# A nanobody and its interface with a Chromatiaceae protein

The target is a thiamine-binding protein domain-containing protein from Chromatiaceae.

Target sequence: MSVILDLTIFPTDQGSSFSRFVAPVIAMIRDSGFEHQLSPMGTQVETDTLPEALAIIERANAILDGFGAERVYVVAKFDIRPGASGRLTGKLDSVRRRLDAPTADQP

Starting nanobody, numbered sequentially along the chain: QLQLVESGGGLVQAGGSLRLSCTASGSSDLMGWFRQGPGKEREFVAYIDWKFGDIYYADSVKGRFTISRDNAKNTLYLQMNSLKSEDTAVYYCAAREYVDGLSSRVWGKGTRVTVSS

All structures and mutation effects described here come from a structure prediction model, and none has been measured.

## CDR3 and CDR2 at the target's charged residues

The first variant carries R105K, and its predicted affinity is far lower than that of the starting template. The binder's Arg105, in CDR3, forms salt bridges with target Asp65 and Glu70, hydrogen-bonds to the backbone of Asp65 and Ala69, and rests against Gly68, where a helix gives way to a loop. With lysine, the model cannot place the binder reliably. Lysine keeps the charge, so what is missing is probably arginine's broad guanidinium group, which can reach several oxygens at once.

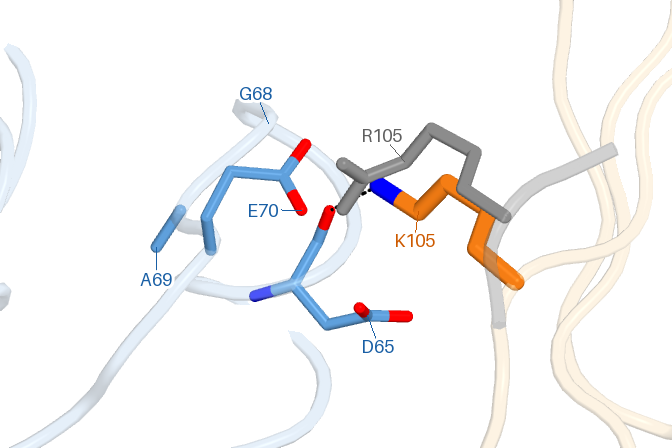
R105K is shown with the old side chain in gray, the new one in orange, and target Asp65, Gly68, Ala69 and Glu70 in blue. Dashes in these pictures mark polar contacts in a single prediction; the description keeps to bonds found in a majority of the models.

With F52L, in CDR2, predicted affinity falls steeply. The binder's Phe52 lies against Ala55, Glu58 and Arg59 on a target helix, while the leucine variant has no dependable binding mode. Leucine is also hydrophobic, but it may cover too little of this surface.

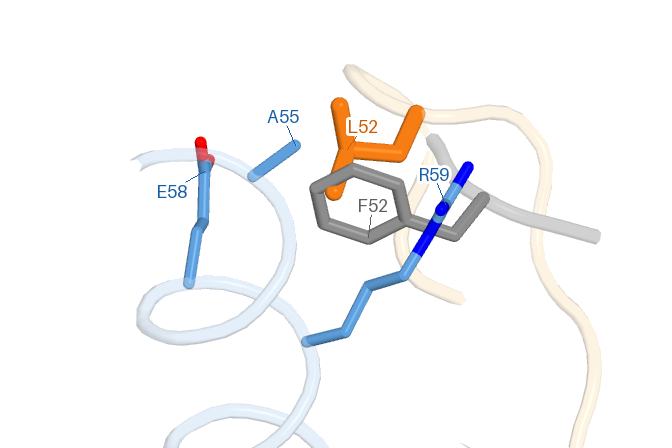
F52L is shown beside target Ala55, Glu58 and Arg59.

V99S, in CDR3, leaves predicted affinity about the same. Neither valine nor serine makes lasting contact with the target, which likely explains the indifference. The template keeps Val99.

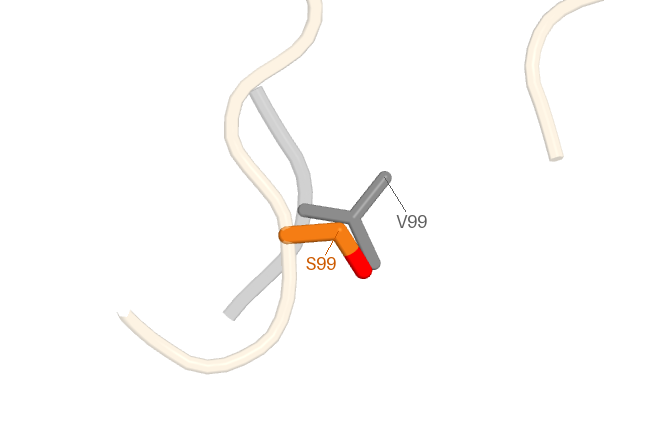
V99S is shown with no target residue near enough to draw.

R105H is predicted to diminish binding greatly. The model settles on no convincing complex, so histidine's contacts are unknown. Shorter than arginine and mostly neutral, it seems poorly suited to bridging target Asp65 and Glu70.

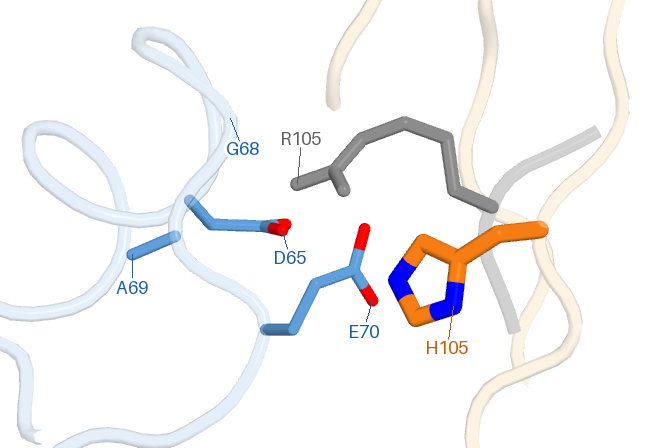
R105H is laid onto the template's pose, near target Asp65, Gly68, Ala69 and Glu70.

Back in CDR2, D54W ranks far worse than the template. The binder's Asp54 forms a salt bridge with target Arg59, and with tryptophan the docking becomes uncertain. The lost charge, the added bulk or both could be responsible.

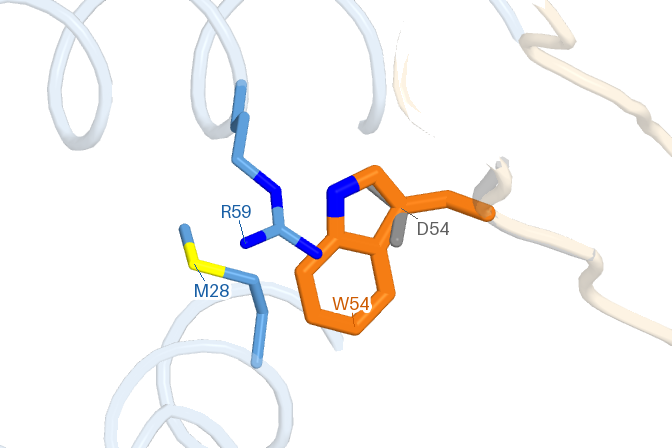
D54W is overlaid on the template's pose, with target Met28 and Arg59.

Predicted affinity falls sharply with R105W. Tryptophan is large and flat, but it has no charge to offer target Asp65 and Glu70, and no trustworthy complex emerges. Size alone apparently cannot replace arginine's polar contacts.

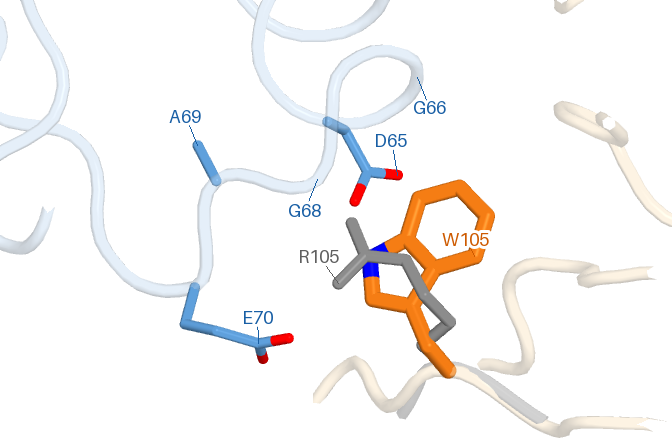
R105W is placed on the template's pose, among target Asp65, Gly66, Gly68, Ala69 and Glu70.

For R105L, predicted affinity is again much lower, and the binder's placement is unresolved. A leucine side chain can form neither the salt bridges nor the hydrogen bonds of Arg105. That such different replacements all fare badly suggests the site needs arginine's charge, reach and shape together.

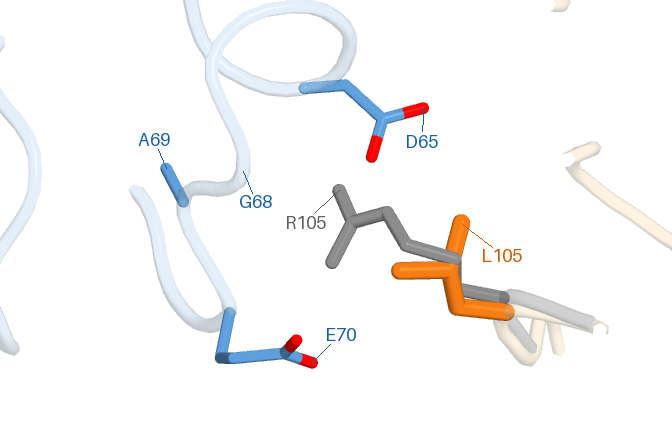
R105L is laid onto the template's pose, next to target Asp65, Gly68, Ala69 and Glu70.

## The helix face from Ala55 to Gly66

F52W is predicted to boost binding, and this variant becomes the template. Trp52 meets the same target residues as phenylalanine did: Ala55, Glu58 and Arg59. Its broader ring plausibly covers more of the alanine and of the hydrocarbon stems of the two charged residues. The gain comes even though the binder's Lys51 stops packing against Glu58.

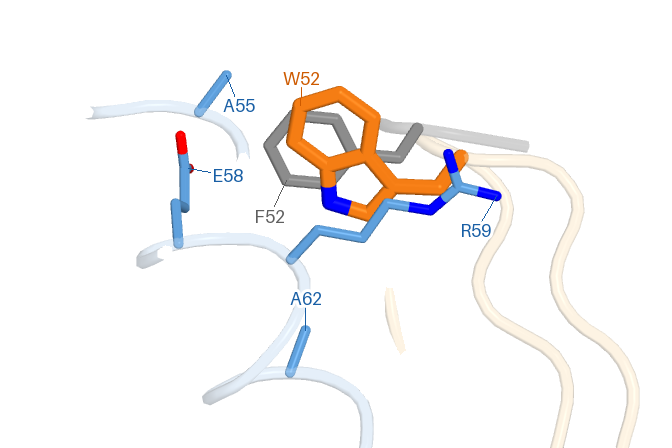
F52W is shown against target Ala55, Glu58, Arg59 and Ala62.

L30T, in CDR1, ranks about level with the new template and is not kept. The binder's Leu30 leans on target Asp65 and Gly66, whereas threonine only grazes Gly66. The leucine's packing therefore seems to contribute little.

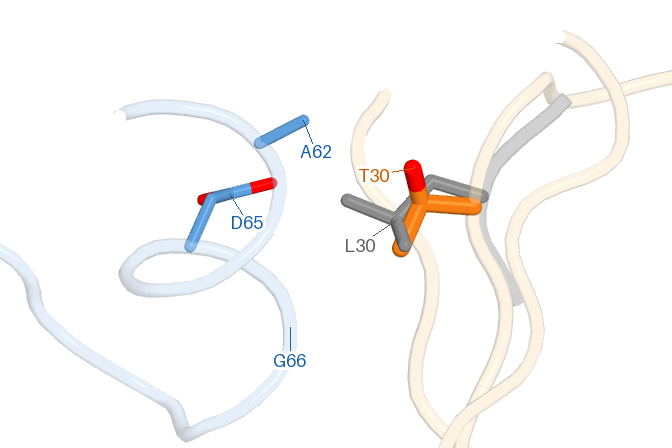
L30T is shown near target Ala62, Asp65 and Gly66.

With R96Y, at the base of CDR3, predicted affinity is far lower. The binder's Arg96 pairs with target Asp65 in a salt bridge, while the tyrosine variant cannot be docked with confidence. A neutral, rigid ring is presumably a poor partner for that carboxylate.

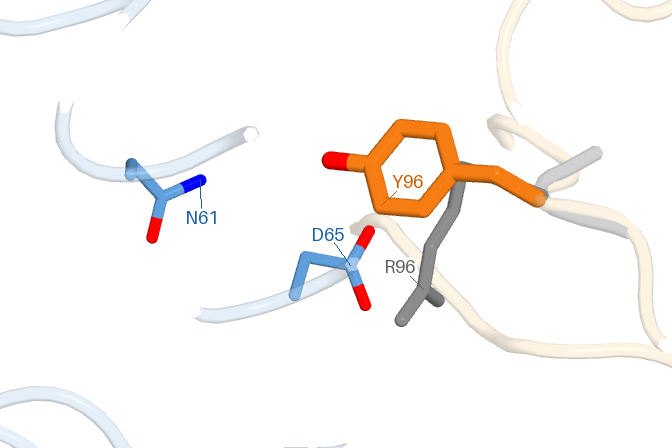
R96Y is overlaid on the template's pose, with target Asn61 and Asp65.

R96H also ranks far worse and yields no reliable complex. Histidine probably lacks both the length and the steady positive charge needed to hold target Asp65, so Arg96 stays.

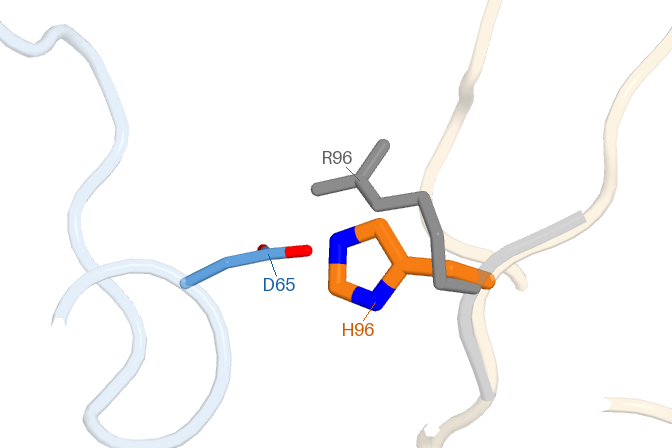
R96H is placed on the template's pose, beside target Asp65.

D54W is now tried alongside Trp52, and predicted affinity falls steeply once more. The mutation removes the acidic partner of target Arg59, and the binding mode is again undefined. The larger ring at position 52 does not make up for it.

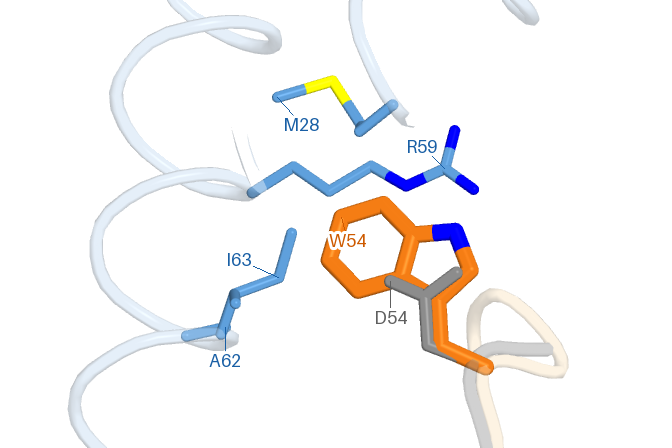
D54W is laid onto the template's pose, near target Met28, Arg59, Ala62 and Ile63.

D49F, at the start of CDR2, is predicted to diminish binding severely. The binder's Asp49 only brushes target Ala62, yet with phenylalanine the model finds no secure arrangement. The contacts do not explain so large a loss. Aspartate may help shape its own loop, or the ring may not fit.

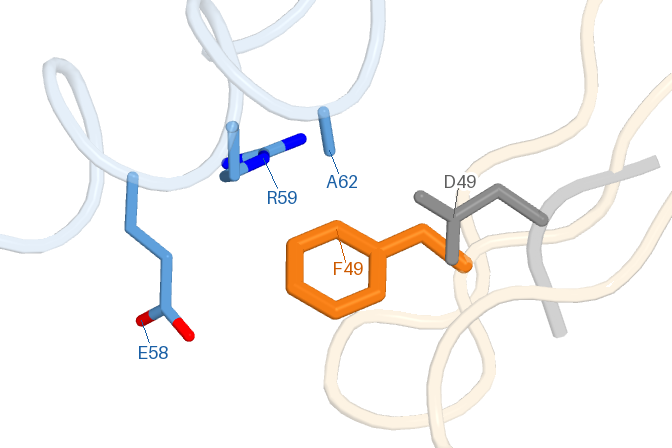
D49F is shown with target Glu58, Arg59 and Ala62.

## Around Pro24 and Phe67

With Y56H, just past CDR2, predicted affinity rises, and the mutation joins Trp52 in the template. Histidine sits against target Pro24 and Phe67, as tyrosine did, while the binder's Tyr47 loses its contact with target Ile63. A smaller ring may fit more comfortably, but the contacts offer no clear reason for the gain.

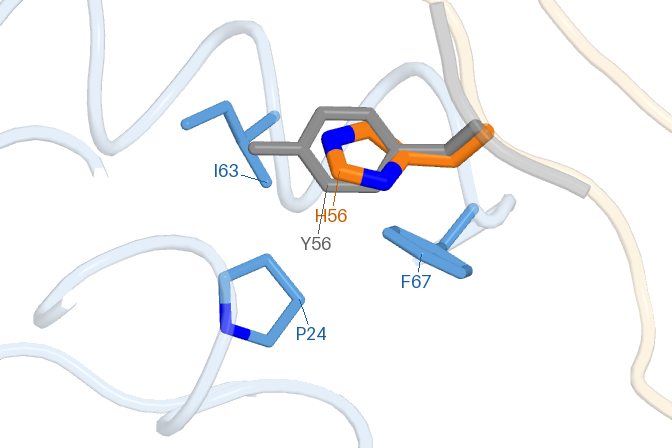
Y56H is shown beside target Pro24, Ile63 and Phe67.

## Along the helix from Asp65 to Glu58

Predicted affinity is higher with L30R, which is carried into the template. Arg30 retains leucine's contacts with target Asp65 and Gly66, extends to Ala62, and adds a salt bridge to Asp65. Since threonine gave up packing here at no evident cost, the new charge pair is the likeliest source of the gain, though the longer reach may help.

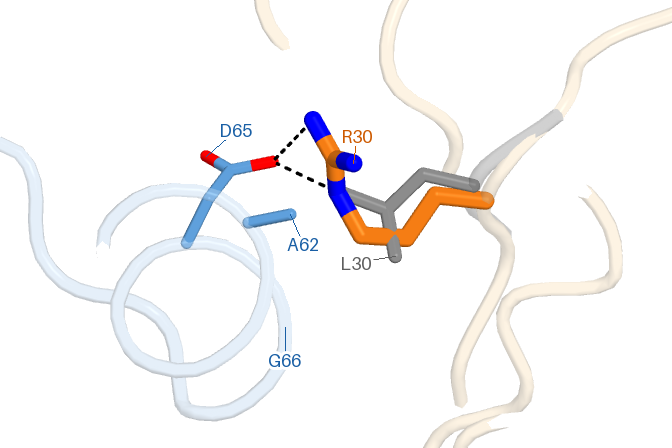
L30R is shown with target Ala62, Asp65 and Gly66.

W52V ranks far worse than this template. Trp52 covers target Glu58 and Arg59, but valine reaches only Arg59, and the binder's Lys51 loses its salt bridge to Glu58. Together with F52L and F52W, this suggests that the helix rewards a broad aromatic face over a small aliphatic group.

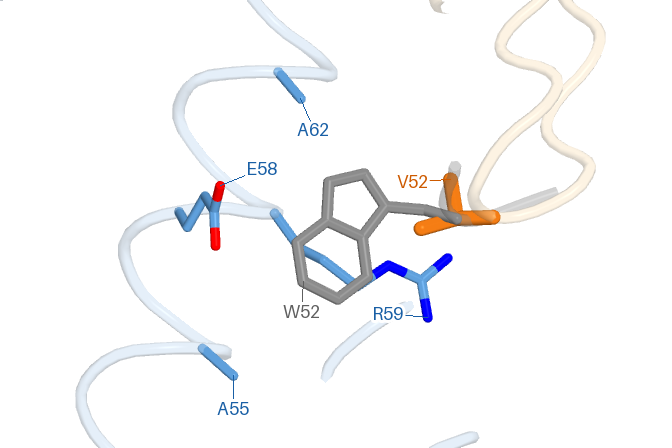
W52V is shown against target Ala55, Glu58, Arg59 and Ala62.

## The whole interface

The best variant carries L30R/F52W/Y56H. It ranks far better than the starting nanobody, and its interface is predicted with confidence.

Final sequence: QLQLVESGGGLVQAGGSLRLSCTASGSSDRMGWFRQGPGKEREFVAYIDWKWGDIHYADSVKGRFTISRDNAKNTLYLQMNSLKSEDTAVYYCAAREYVDGLSSRVWGKGTRVTVSS

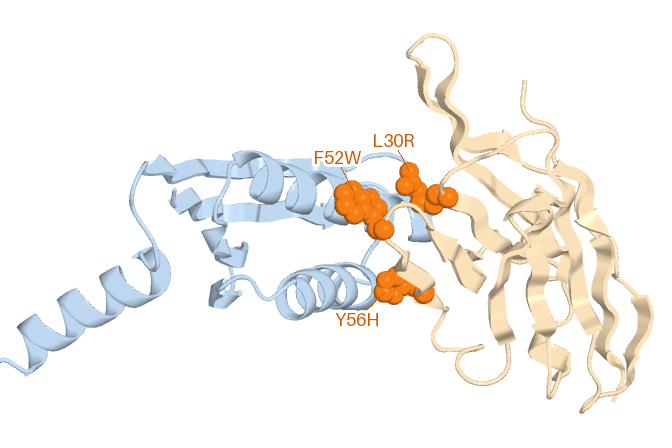
The final complex is shown with the target in pale blue, the binder in pale orange, and the side chains of L30R/F52W/Y56H as orange spheres.

The predictions favor a binder that matches the charges along the target's helix and the loop after it. Arginines at binder positions 30, 96 and 105 converge on target Asp65, with Arg105 also engaging Glu70 and the nearby backbone. Farther along the helix, binder Asp54 pairs with target Arg59, and binder Lys51 with target Glu58.

For packing, they favor a large aromatic residue at binder position 52, with tryptophan the best of those tried, and histidine over tyrosine at 56. The binder's Phe34, Phe44 and Tyr47 gather around target Phe67, although they, like Lys51, are never varied. Position 99 tolerates a swap to serine.

The changes to avoid, by these predictions, are replacing Arg105 even with lysine, trading the charge at 54 or 96 for a ring, shrinking 52 to an aliphatic side chain, and putting a bulky phenylalanine in place of Asp49.